# Designing an antibody Fv against a cupin

The target is a cupin from a Bacillota bacterium.

Target sequence: MKKFPEFIRNEKNRVPDAPEGMEGFVFDGADGSQVVLWENSSGGSVGLHSHDYWEYCYVLDGVYEGIVDGKPVTLGPGDECVIPPGVPHEGKHSANYRALDIFGGQRVKR

Starting Fv, heavy (H:) and light (L:) chains each numbered sequentially: VH: EVQLVESGGGLVQPGGSLRLSCAASGLTLSNYFMRWVRQAPGKGLEWVSLITRSGYTEYADSVKGRFIISRHNSKNILYLQMNSLRAEDTAVYFCARQLTGTALDVWGQGTAVTVSA VL: DIQLTQSPSFLSASVGDRVTITCRASQGDGFFLAWYQQKPGRAPKLLIYAASILDSGVPSRFSGSGSGTVFTLTISSLQPEDFATYYCQQTDFFILTFGQGTKLEIK

Nothing here is measured: every structure and every effect on binding is a prediction.

## F to Y at position L:32

The parent, meaning the best design so far, has no reliable pose on the target, so L:F32 in CDR-L1 has no known partners. Is a variant with tyrosine here predicted to bind worse than the parent? Yes, it is. The swap adds only a hydroxyl, and no dependable pose emerges to explain the loss.

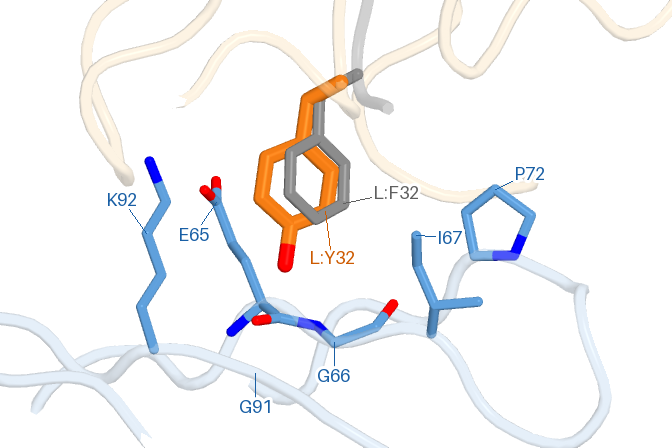
F to Y at position L:32 near target E65, I67 and P72, with the old side chain gray, the new one orange and the target's residues blue. Each close-up shows one of several predicted models, with close polar atoms joined by dashes; some don't hold up in repeat predictions, and the text doesn't count them.

## R to L at position H:53

H:R53 lies in CDR-H2, its contacts unknown. Is predicted binding worse or better with leucine? Worse. The pose stays uncertain, so we can only guess that the positive charge matters.

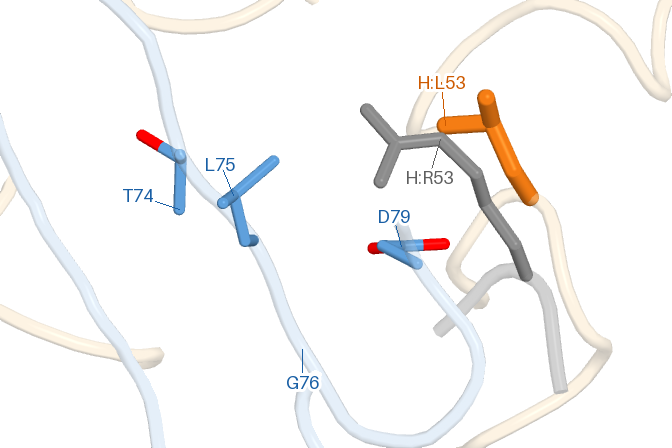
R to L at position H:53, with target T74, L75, G76 and D79.

## F to Y at position L:94

L:F94, in CDR-L3, likewise has no established partners. Is the Fv a poorer predicted binder with tyrosine there? Yes, it is. Burying a hydroxyl can be costly, but there is no trustworthy pose to test that idea.

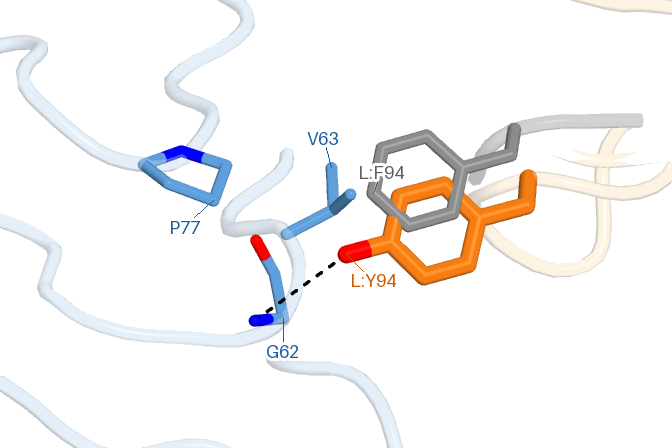
F to Y at position L:94, with target G62, V63 and P77.

## G to F at position H:101

H:G101 sits in CDR-H3, with no contacts we can assign. Would phenylalanine be expected to raise or lower binding? Lower it, most likely. The placement remains doubtful; perhaps the loop needs glycine's small size or flexibility.

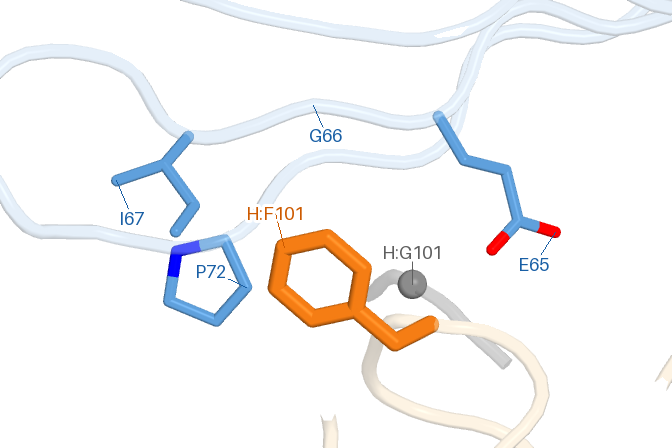
G to F at position H:101, with the old binder laid onto the new pose, near target E65, I67 and P72.

## Y to F at position L:49

L:Y49 is a framework residue with no known target contacts. What does removing its hydroxyl do to predicted binding? Essentially nothing. The pose is still unresolved, and the parent keeps its tyrosine.

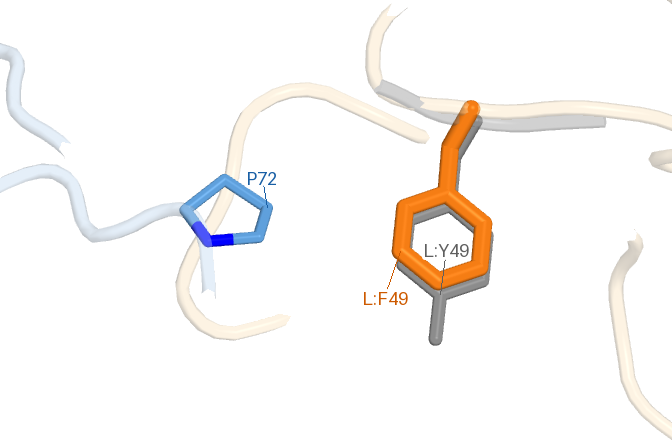
Y to F at position L:49, with target P72.

## F to L at position H:33 and G to N at position H:101

Neither H:F33 in CDR-H1 nor H:G101 has defined partners. Is the variant with leucine and asparagine predicted to bind worse than the parent? Yes. With both swaps made together and no secure pose, we cannot blame either alone.

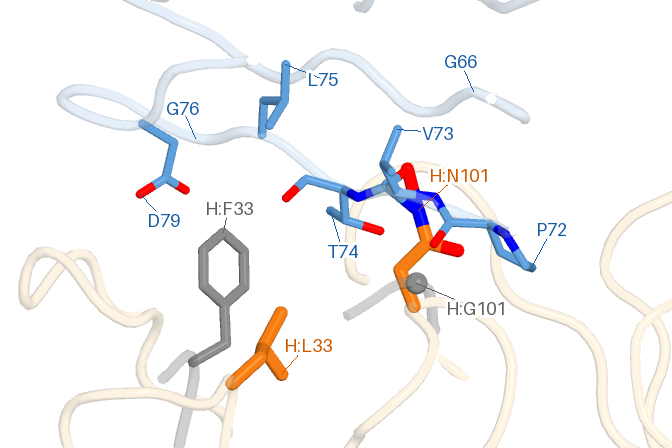
F to L at position H:33 and G to N at position H:101, with target P72, T74, L75 and G76.

## T to R at position L:91

L:T91 is a small polar residue in CDR-L3, its contacts undetermined. Is modelled binding worse or better with arginine? Worse. The long, charged side chain may be hard to accommodate, though no reliable pose confirms this.

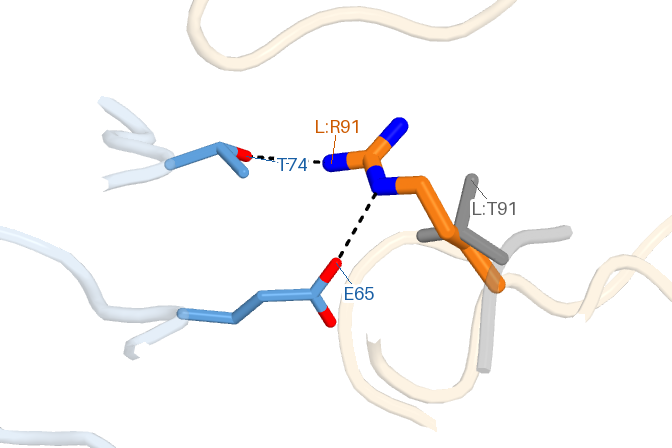
T to R at position L:91, with target E65 and T74.

## G to Y at position H:101 and F to M at position L:94

These swaps alter both CDR3 loops, whose partners are unknown. Is the Fv a poorer predicted binder afterward? Yes, and its pose is still unsettled. Every replacement of H:G101 has now lost ground, although only phenylalanine was tried alone.

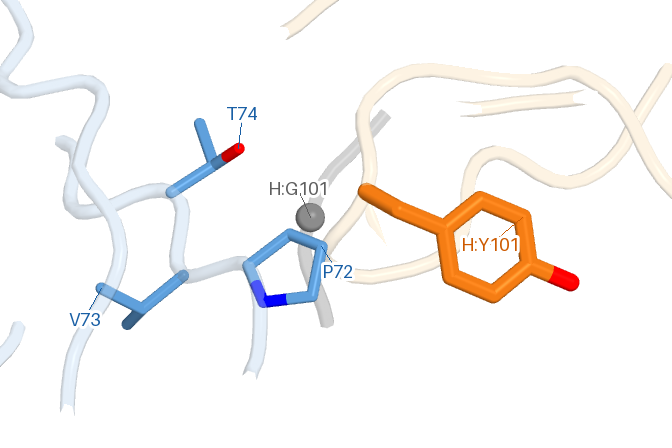
G to Y at position H:101, with target P72, V73 and T74.

## F to W at position L:32

We return to L:F32, still without assigned contacts. Would tryptophan be expected to raise or lower binding? Lower it, most likely. No firm pose appears, but tyrosine and tryptophan together suggest little room beyond a phenyl ring.

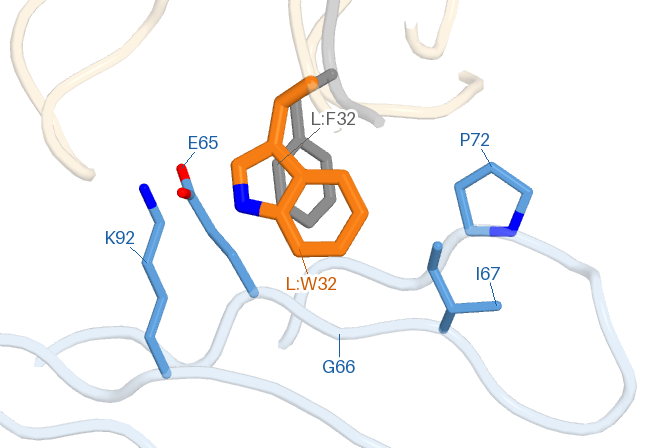
F to W at position L:32, with target E65, I67, P72 and K92.

## A to K at position L:50

L:A50 belongs to CDR-L2 and has no identified partners. What does lysine do to predicted binding? It weakens it. The swap adds length and charge, and without a credible pose we cannot tell which matters.

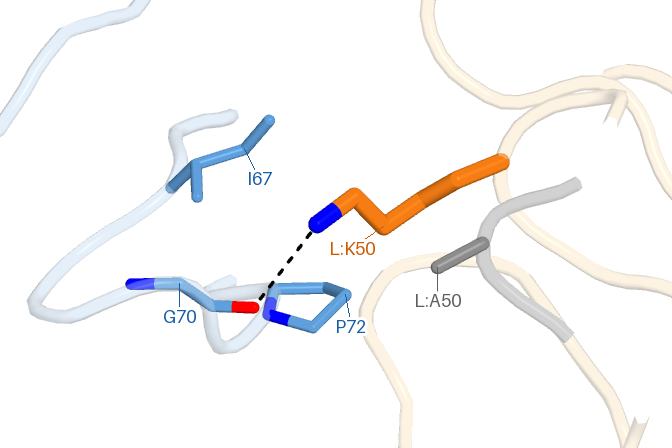
A to K at position L:50, with target I67, G70 and P72.

## F to W at position L:93

What L:F93 touches from CDR-L3 is also unclear. Is the tryptophan variant predicted to bind worse than the parent? Yes, it is. The larger ring yields no dependable pose, leaving bulk as only a possible reason.

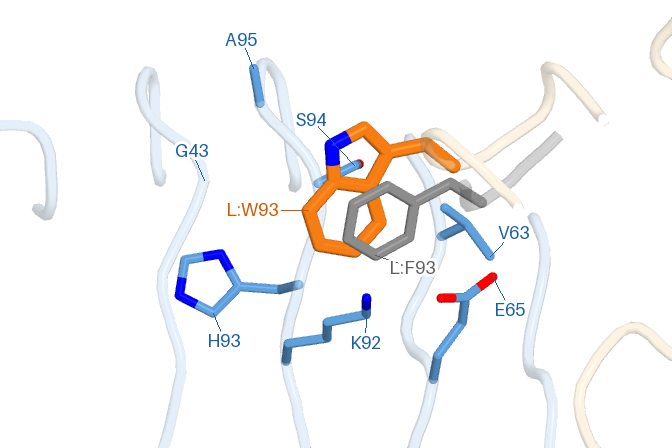
F to W at position L:93, with target V63, E65, K92 and H93.

## Y to N at position H:56

H:Y56, in CDR-H2, has no contacts we can trust. Is predicted binding worse or better with asparagine? Worse. Losing a broad aromatic surface could cost packing, but the pose remains too uncertain to say.

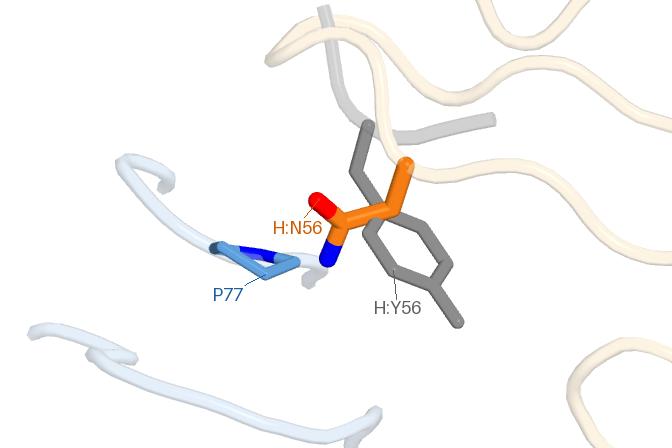
Y to N at position H:56, with target P77.

## F to L at position L:93

The parent still carries L:F93, with its partners undefined. Is the Fv a poorer predicted binder with leucine there? No, it is a far better one, and this variant becomes the parent.

A credible pose now appears. L:L93 rests against target V63, Y64, E65, K92, H93 and S94, and its backbone hydrogen bonds to E65. Since phenylalanine and tryptophan both fare worse, a smaller, flexible hydrophobic side chain probably lets the loop settle against these strands.

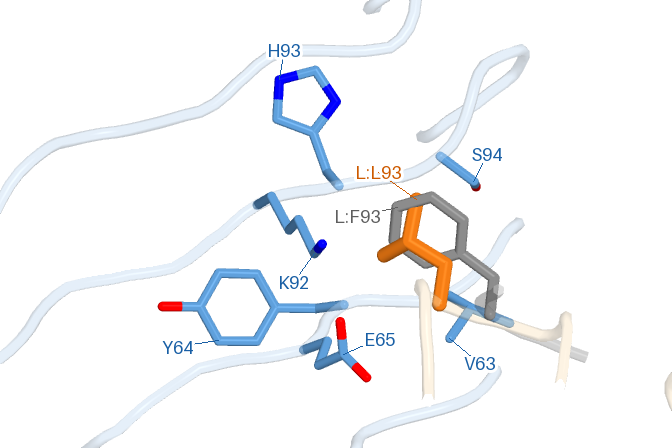
F to L at position L:93, with target V63, E65, K92, H93 and S94.

## R to K at position H:53 and L to I at position L:93

H:R53 lies against target D79 and forms a salt bridge with it, while L:L93 occupies the patch just described. Would lysine and isoleucine be expected to raise or lower binding? Lower it sharply, and the parent stands.

The pose becomes unreliable again. Lysine keeps the charge but lacks arginine's broad hydrogen-bonding group; isoleucine keeps the size but branches nearer the backbone. Either or both could be responsible.

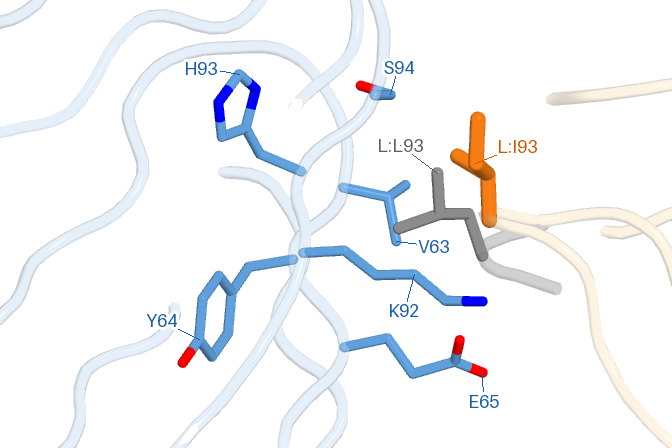
L to I at position L:93, with the variant laid onto the earlier design's pose, near target V63, E65, K92 and H93.

## T to Y at position H:52

H:T52, in CDR-H2, only grazes target P77. What does tyrosine do to predicted binding? It strengthens it, and the swap is carried forward.

H:Y52 packs against target V63, G76 and P77. Aromatic rings sit well on proline and exposed backbone, so it likely fills space that threonine leaves open. Elsewhere, L:F31 gains contact with target K92, while H:F33 loses G76 and L:L93 loses Y64.

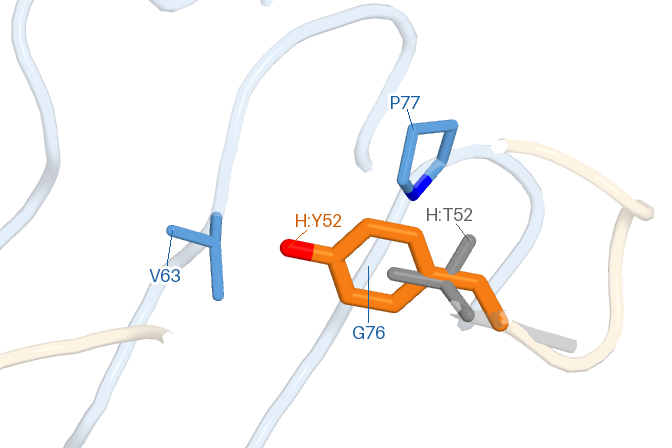
T to Y at position H:52, with target V63, G76 and P77.

## T to Q at position H:100 and T to G at position H:102

In CDR-H3, H:T100 brushes target P72 and V73, and H:T102 brushes E65 and T74. Is the variant with glutamine and glycine predicted to bind worse than the parent? No, far better, and both swaps are kept.

H:Q100 lies along target V73 and T74 and hydrogen bonds to the backbone of T74, which H:G102 only skims. Glutamine's reach plausibly suits this strand, and glycine may ease the loop into place, but their contributions cannot be separated.

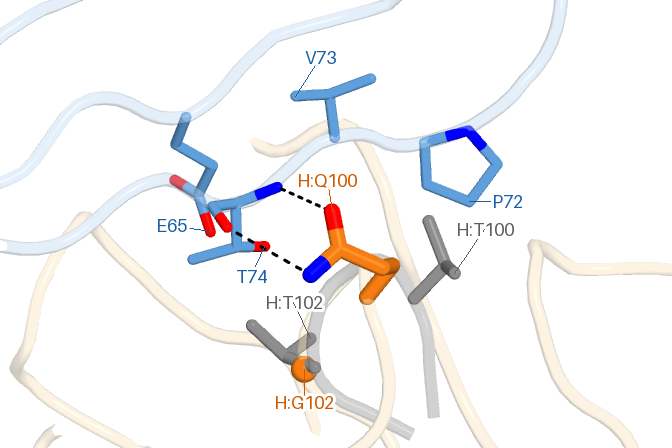
T to Q at position H:100 and T to G at position H:102, with target E65, P72, V73 and T74.

## D to Y at position L:29 and F to P at position L:32

In CDR-L1, the backbone of L:D29 hydrogen bonds to target K92, and L:F32 covers E65, I67 and P72. Is predicted binding worse or better with tyrosine and proline? Far worse, so the parent stays.

L:Y29 leans on K92 without that hydrogen bond, L:P32 makes only glancing contact with I67 and P72, and L:F31 loses I67 and K92. Lost packing and a reshaped loop are plausible causes, though neither swap is isolated.

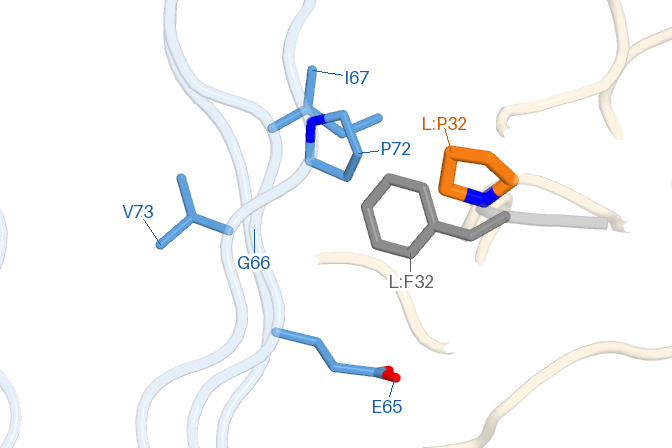
F to P at position L:32, with target E65, I67 and P72.

## What this target wants from a binder

The best design carries L:L93, H:Y52, H:Q100 and H:G102. It has a confidently modelled interface and is predicted to bind far better than the start.

Final sequence: VH: EVQLVESGGGLVQPGGSLRLSCAASGLTLSNYFMRWVRQAPGKGLEWVSLIYRSGYTEYADSVKGRFIISRHNSKNILYLQMNSLRAEDTAVYFCARQLQGGALDVWGQGTAVTVSA VL: DIQLTQSPSFLSASVGDRVTITCRASQGDGFFLAWYQQKPGRAPKLLIYAASILDSGVPSRFSGSGSGTVFTLTISSLQPEDFATYYCQQTDLFILTFGQGTKLEIK

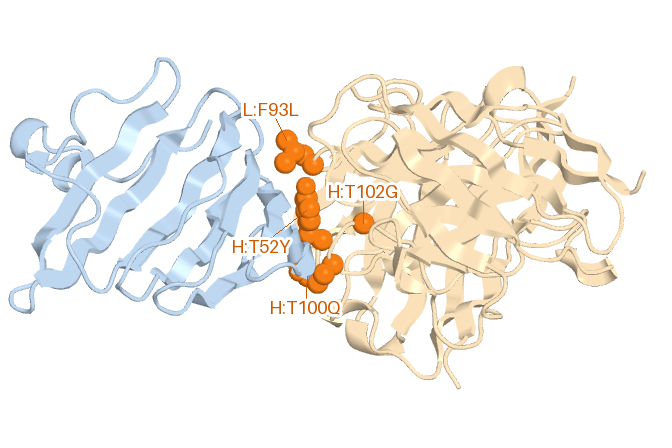
The whole final complex, with the target pale blue, the binder pale orange and side chains that differ from the start as orange spheres.

The predictions favor close hydrophobic packing across the target's strands and the loop at P77. Leucine suits L:93, between target V63 and K92 to S94. Phenylalanines at L:31 and L:32 cover target I67, L:F94 meets V63, and H:F33 meets T74 and L75. Tyrosines at H:52 and H:56 flank target P77.

Polar contacts complete the fit. H:Q100 and the backbone of H:G101 hydrogen bond to target T74, H:S54 to the backbone of P77, and L:T91 and the backbone of L:L93 to E65. H:R53 pairs with target D79. Target K92 takes a hydrogen bond from the backbone of L:D29 and a salt bridge from L:D92, although that aspartate also sits near the like-charged E65.

The predictions disfavor aromatics at L:93, larger rings at L:32, tyrosine at L:94, phenylalanine at H:101, leucine at H:53, asparagine at H:56 and long basic residues at L:50 or L:91. Most of these lessons come from designs with uncertain poses, so hold them more loosely than the gains from leucine at L:93, tyrosine at H:52 and the paired swaps in CDR-H3.